Engineer: The target is a kringle domain of mouse prothrombin, and the site is a patch of loops, approached by an antibody Fv.

Target: CAMDLGVNYLGTVNVTHTGIQCQLWRSRYPHKPEINSTTHPGADLKENFCRNPDSSTTGPWCYTTDPTVRREECSVPVC

Starting Fv: VH: QVQLQQSGPRLVRPSQTLSLTCAISGDSVSSTDALWSWIRQSPSRGLEWLGRTYYPTEWDNDYAVSVKSRITVNPDTSRNQFTLQLNSVTPEDTALYYCARTDVKGQIFGMDYWGQGTLVTVSS VL: QSALTQPASVSGSPGQSITISCTGTSSDVGDDVVVSWYQQHPDKAPKVLLYDVSKRASGVSSRFSGSKSGNTASLTISGLQAEDQADYHCSSESIDEPVVFGGGTKLTVL

The predicted pose of the binder on its target:
Amino acid sequence: CAMDLGVNYLGTVNVTHTGIQCQLWRSRYPHKPEINSTTHPGADLKENFCRNPDSSTTGPWCYTTDPTVRREECSVPVC
Amino acid sequence: QVQLQQSGPRLVRPSQTLSLTCAISGDSVSSTDALWSWIRQSPSRGLEWLGRTYYPTEWDNDYAVSVKSRITVNPDTSRNQFTLQLNSVTPEDTALYYCARTDVKGQIFGMDYWGQGTLVTVSS
Amino acid sequence: QSALTQPASVSGSPGQSITISCTGTSSDVGDDVVVSWYQQHPDKAPKVLLYDVSKRASGVSSRFSGSKSGNTASLTISGLQAEDQADYHCSSESIDEPVVFGGGTKLTVL
């Protein structure tokens, strides 16, 4: 579950709140990620799980598999 | 069914540009579900991915570090094909060249259709 | 190429099962490797067997299966047959190299 801004969320939600499948954090397609496991090694950027590596005020997010939507928030369980 | 048909010269002299073409049938080079790659194979290096072109919302490319300074991969939507240009070739560029499609639907990154292969010899 | 290590060769007898490994060598890969497996007979283009670690391509026998544990992906061929004698290649995508092939594994069917 997520607390506050969800910066510590380590769950396995991998879809955005609108139902778009998240892009893998290590993938360069469709979106070339500026935030990745090299730039944020402590952020647990595993697979395509929603995370909040940049402390976004809207909570955990992911790059999306939709070429027209670069990133989007996820609906993650809150504590 | 997707088919990839390669064409281009088989002998290239050192310092010249290697140019190959891959014609696509059964799919579109501008499909947002596909990436279009060139791969080569030699006994000394095995399979070596060289680069790709693709169209998420605009044309983009990725290139292998080993050839990045010499390679260009271009789409041609009017002929539904894509090309490889590799500049300043040496005998080490002698290899069997393949084009291939990568299906990215569902984040599946396997190359599911390959061209027939073109053996390119770089020799004086 | 940096990341994918395969054994140079493996062998087995008809009817046996064999496993070919493909291991990432980079410690900076903290997430799952998206791996594909290819079979290549002499003088033929590679043919995709598995993608996304374990999903079989159309027309591929269920004798071919895949798995992943940590930074190692495995291709298993059960009920080994003479026609399985071929080279096998793994590939993956990473941030630094969009596509990387392993060195390949020659499977000999005894």
């Amino acid at each position: 579950c997520a607390m506050d801004l969800g910066v510590n969320y380590l769950g396995t939600v991998n879809v955005t709140h609108t139902g778009i499948q998240c892009q893998l954090w290590r993938s360069r397609y469709p979106h070339k990620p500026e935030i990745n496991s090299t730039t944020h090694p402590g952020a647990d950027l595993k697979e395509n799980f929603c995370r909040n590596p940049d402390s976004s005020t809207t909570g955990p997010w992911c790059y999306t598999t939709d070429p027209t939507v670069r990133r989007e928030e996820c609906s993650v369980p809150v504590c | 069914q997707v088919q990839l048909q390669q064409s281009g010269p088989r002998l290239v002299r050192p310092s010249q540009t290697l140019s190959l073409t891959c014609a696509i049938s059964g799919d579109s080079v501008s499909s947002t579900d596909a990436l279009w790659s060139w791969i080569r194979q030699s006994p000394s290096r095995g399979l070596e991915w060289l680069g790709r072109t693709y169209y998420p919302t605009e044309w983009d490319n990725d290139y292998a570090v080993s050839v990045k300074s010499r390679i260009t991969v271009n789409p041609d939507t009017s002929r539904n094909q894509f090309t490889l240009q590799l500049n300043s070739v040496t005998p080490e560029d002698t290899a069997l060249y393949y084009c291939a499609r990568t299906d990215v639907k569902g984040q599946i990154f396997g190359m599911d259709y390959w061209g027939q292969g073109t053996l390119v010899t770089v020799s004086s | 190429q940096s990341a994918l290590t395969q054994p140079a060769s493996v062998s087995g007898s008809p009817g046996q099962s064999i496993t070919i490994s493909c291991t990432g060598t980079s410690s900076d890969v903290g997430d799952d490797v998206v791996v594909s497996w290819y079979q290549q007979h002499p003088d033929k283009a590679p043919k995709v067997l598995l993608y996304d670690v374990s999903k079989r391509a159309s027309g591929v026998s269920s004798r071919f299966s895949g798995s992943k544990s940590g930074n190692t992906a495995s291709l298993t061929i059960s009920g080994l047959q003479a026609e399985d004698q071929a080279d096998y290649h793994c590939s993956s995508e990473s941030i630094d190299e969009p596509v990387v092939f392993g060195g390949g594994t020659k499977l000999t069917v005894l």

Analyst: Structures and binding outcomes here are all computed, not measured. Numbering is sequential along each chain. Binder residues carry VH or VL; unprefixed residues are the target's.

Engineer: Does the Fv bind better with VL D31Q and D32R, in CDR-L1?

Analyst: No, it is predicted to bind about the same, so the start remains the current lead. VL Gln31 adds hydrogen bonds to Arg26, without evident benefit, while VL Arg32 only grazes that residue.

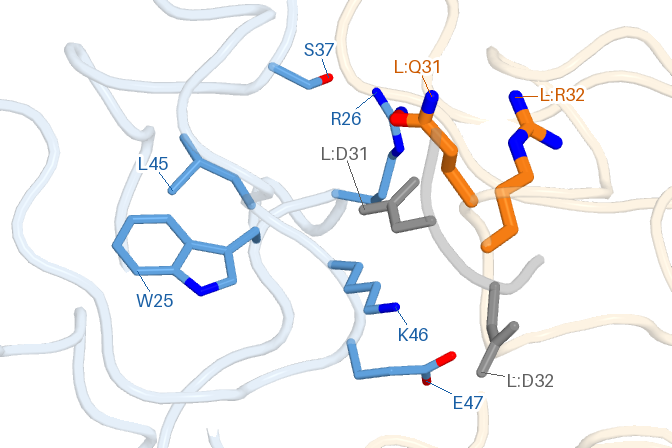
VL D31Q and D32R near Arg26 and Glu47, with old side chains gray, new ones orange and target residues blue. In every panel, a dashed line is a polar contact in that particular model; the text counts only contacts that most of the models share.

Engineer: What's the outcome of VH L35Y and Q107Y?

Analyst: A predicted reduction, so both go. VH residue 35 meets Tyr29 either way. In CDR-H3, VH Gln107 hydrogen-bonds to the backbone of Cys22 and Leu24; tyrosine reaches Asn48 but loses the Leu24 bond. The slimmer amide may fit that backbone better.

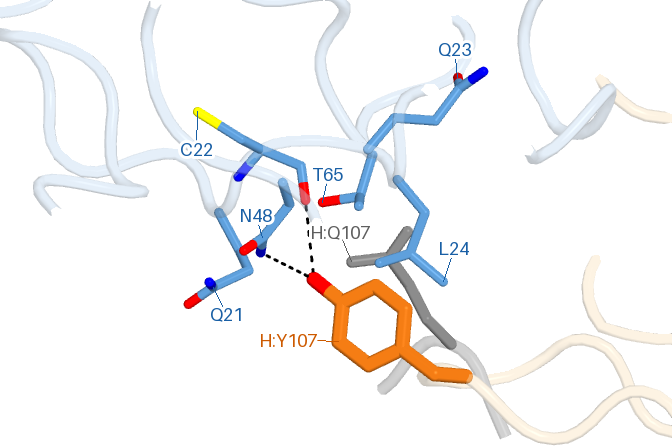
VH Q107Y near Cys22, Leu24 and Asn48.

Engineer: Are VH V104F and VL I95D likely to strengthen binding?

Analyst: No, they are predicted to weaken it. VH Phe104 keeps Tyr29 and adds Pro30. In CDR-L3, VL Asp95 trades isoleucine's packing against Arg26, Pro33 and Asn36 for hydrogen bonds to Asn36 and Thr38, perhaps a poor exchange. Neither stays.

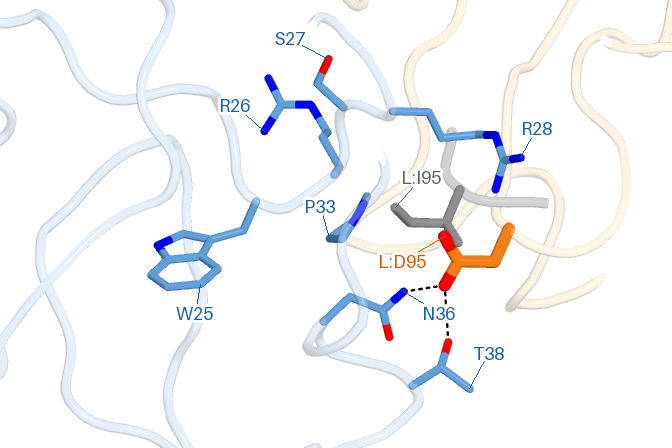
VL I95D near Arg26, Pro33, Asn36 and Thr38.

Engineer: Would you keep or drop the mutant with VH I108T and VL V34F?

Analyst: Keep it; predicted binding improves. In CDR-L1, VL Val34 rests against Arg26 alone, whereas phenylalanine also covers Leu24 and Ser27. The larger hydrophobic group plausibly helps. VH residue 108 makes no lasting contact, though its contribution can't be excluded.

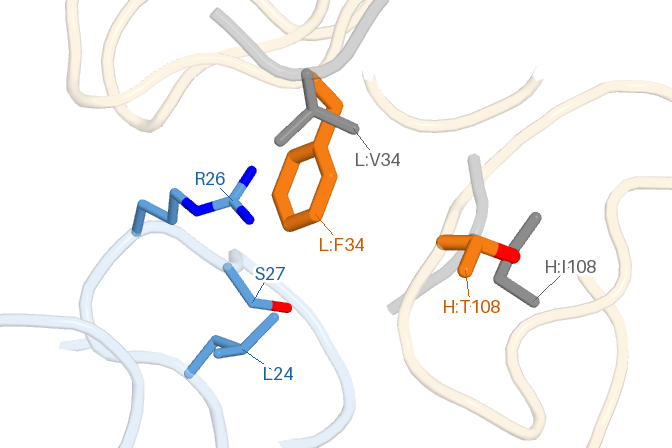
VL V34F and VH I108T with Leu24, Arg26 and Ser27, the old binder overlaid on the new pose.

Engineer: Does it bind better with VH T57K, T102V and G110D, plus VL V29D?

Analyst: Yes, slightly, in the prediction, and all four carry forward. VL Asp29 gains a salt bridge to Lys46, which may offset VH Lys57 loosening from Pro67 and Thr68. Neither CDR-H3 position steadily touches the target.

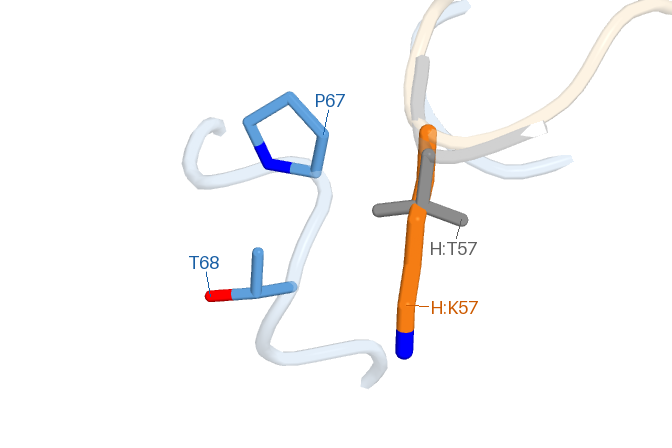
VH T57K near Pro67 and Thr68.

Engineer: What happens to binding with VH D33N and G106D?

Analyst: A slight predicted improvement, making this the current lead. These CDR-H1 and CDR-H3 positions lack stable target contacts before and after, so the contacts don't explain it.

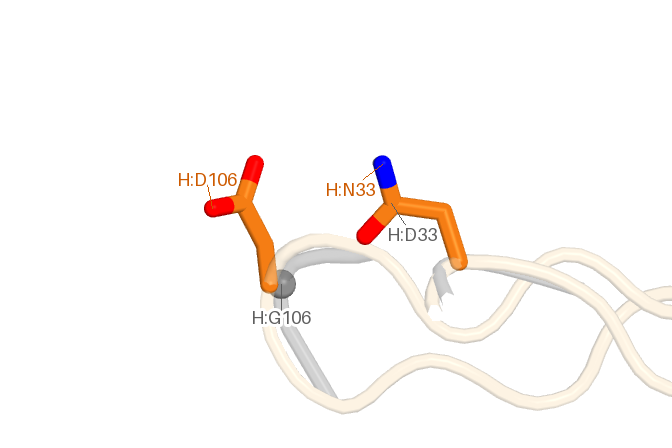
VH D33N and G106D, with no target residue close enough to draw.

Engineer: Are VH R52E and VL E93W likely to strengthen binding?

Analyst: No, the prediction is neutral, and neither is kept. In CDR-H2, VH Glu52 removes a positive charge beside Arg28 and hydrogen-bonds to Tyr29, while VL Trp93 meets Ser27. Hydrogen bonds lost elsewhere may cancel those gains.

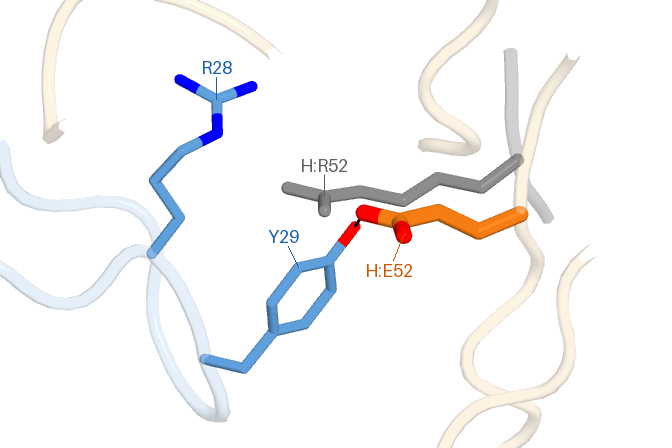
VH R52E near Arg28 and Tyr29.

Engineer: Keep or drop VL D31L with S94Y?

Analyst: Drop it; modeled binding suffers. Both positions only skim the target. Removing a negative charge near Arg26 and Lys46 may hurt, as may losing hydrogen bonds elsewhere to Lys32 and Thr38.

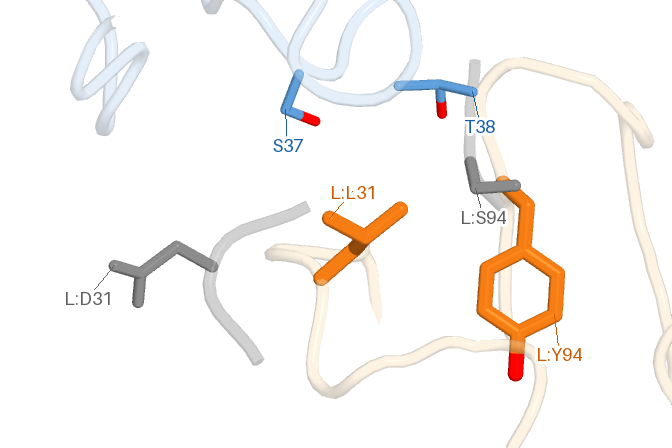
VL D31L and S94Y with Ser37 and Thr38, the old binder overlaid on the new pose.

Engineer: Is binding better with VH F109Q plus VL D31E, D32H and E93L?

Analyst: No, it is predicted to be far worse, so the current lead stands. VL Glu31 forms a salt bridge with Lys46 but sits near negative Glu47, while VL His32 and VL Leu93 engage Arg26. VH Gln109 loses phenylalanine's contact with Ser27. The pose shifts too, making blame hard to assign.

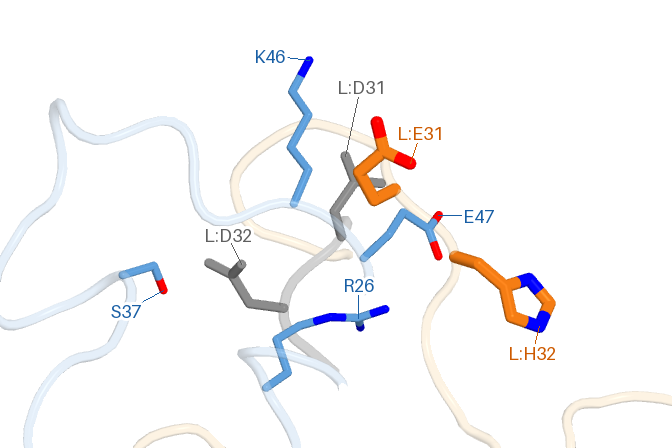
VL D31E and D32H near Arg26, Lys46 and Glu47.

Engineer: What's the outcome of VH D60Q and V104I?

Analyst: A large predicted reduction; both go. In CDR-H2, VH Asp60 forms a salt bridge with Lys32 that neutral glutamine cannot replace. That is a likely cause, although VH Ile104 also adds bulk against Tyr29, whose contacts rearrange.

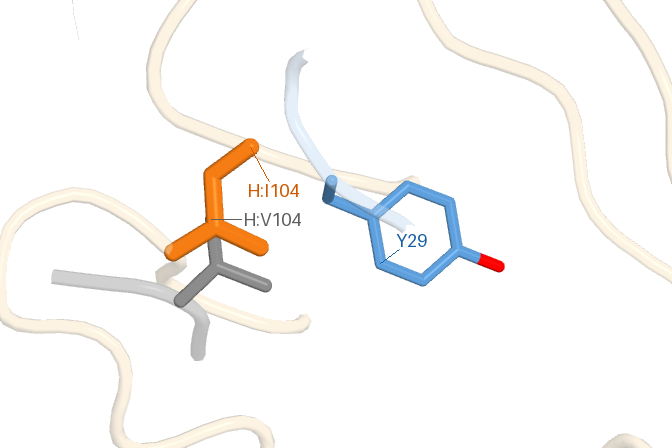
VH V104I beside Tyr29.

Engineer: Are VH A34V and VL P98V likely to strengthen binding?

Analyst: Yes, a slight gain is predicted, and both join the current lead. In CDR-L3, VL Val98 settles against Arg28, which proline only brushes; that may be the benefit. VH Val34 makes no steady contact, but a backbone hydrogen bond to Tyr29 passes from VH Thr32 to VH Asn33.

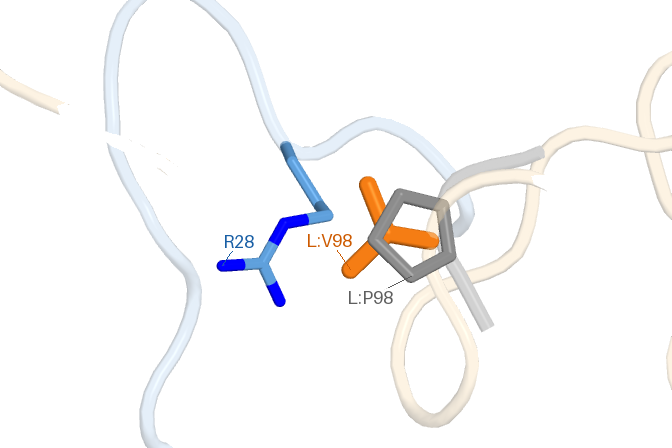
VL P98V beside Arg28.

Engineer: Would you keep or drop VL S94E with I95N?

Analyst: Drop it; predicted binding suffers badly. VL residue 94 stays peripheral. VL Asn95 bonds to Asn36 and Thr38 but gives up isoleucine's packing. Aspartate makes a similar trade, suggesting that this spot prefers a nonpolar side chain.

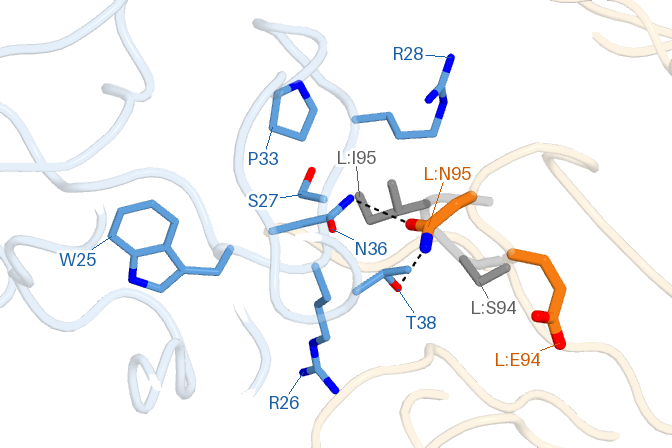
VL I95N and S94E near Arg26, Arg28, Asn36 and Thr38.

Engineer: Does it bind better with VH P56A and K57I, plus VL D29V and I95V?

Analyst: No, predicted binding is about the same, so nothing carries forward. VL Val95 still lies against Arg26 and Asn36, which may suffice. VH Ala56 loosens from Tyr29 and Pro30, while VH Ile57 retains Pro67. VL Asp29 has no steady salt bridge left to lose.

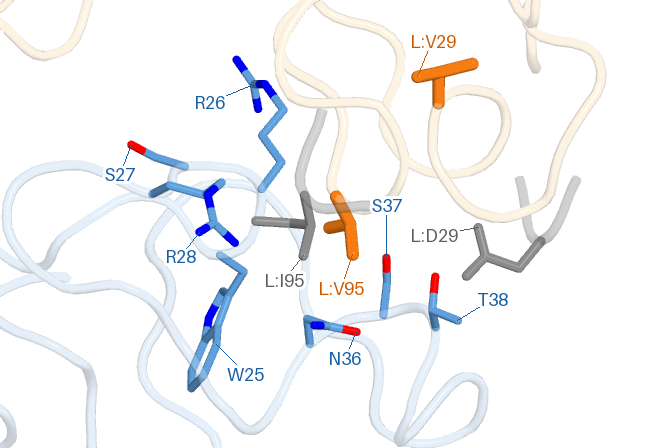
VL I95V and D29V with Arg26, Arg28 and Asn36.

Engineer: What comes of VH Y55F and VL F34L?

Analyst: No meaningful shift is predicted, and the current lead stays. VH residue 55 loses only a faint touch on Tyr29. VL Leu34 gives up Leu24 and Ser27 but holds Arg26, adding a backbone hydrogen bond, so an aromatic ring seems optional.

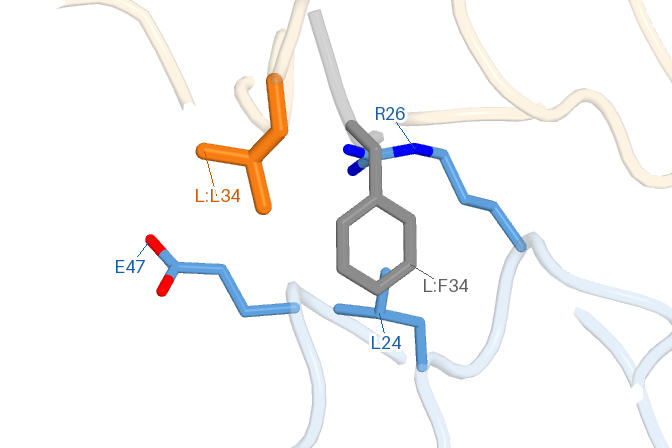
VL F34L near Leu24, Arg26 and Glu47, the old binder overlaid on the new pose.

Engineer: Which design is best overall?

Analyst: The one with VH D33N, A34V, T57K, T102V, G106D, I108T and G110D, plus VL V29D, V34F and P98V. It is predicted to bind far better than the start, with moderate confidence in its interface.

Final Fv: VH: QVQLQQSGPRLVRPSQTLSLTCAISGDSVSSTNVLWSWIRQSPSRGLEWLGRTYYPKEWDNDYAVSVKSRITVNPDTSRNQFTLQLNSVTPEDTALYYCARVDVKDQTFDMDYWGQGTLVTVSS VL: QSALTQPASVSGSPGQSITISCTGTSSDDGDDVFVSWYQQHPDKAPKVLLYDVSKRASGVSSRFSGSKSGNTASLTISGLQAEDQADYHCSSESIDEVVVFGGGTKLTVL

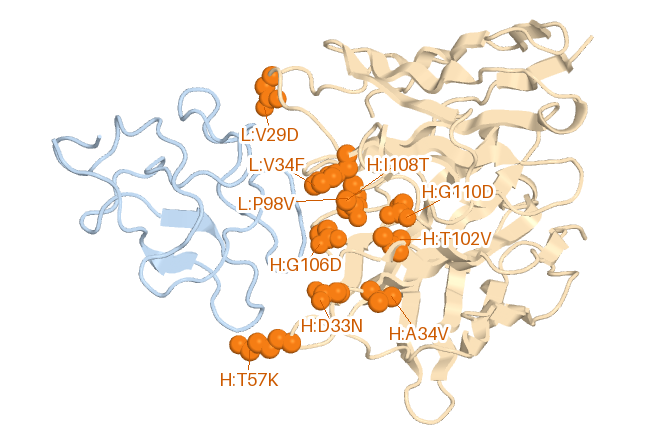
The final complex, target pale blue and binder pale orange, with side chains that differ from the start as orange spheres.

Engineer: What does this target want from a binder?

Analyst: Every mutant combines mutations, so individual preferences are inferences. The predictions favor acidic VH Asp60 facing Lys32, in an interface where VH Asp62 also pairs with Arg28 and Lys32. They favor keeping VH Leu35, Tyr54, Val104 and Phe109 as a hydrophobic and aromatic cradle around the target's Tyr29, and the VH Gln107 amide against the backbone of Cys22 and Leu24.

Along Arg26 to Arg28, they favor nonpolar packing: phenylalanine or leucine at VL 34, isoleucine or valine at VL 95, and possibly valine at VL 98. They argue against polar residues at VL 95, neutralizing VH 60, enlarging VH 104 or VH 107, and adding hydrogen bonds at the expense of established packing.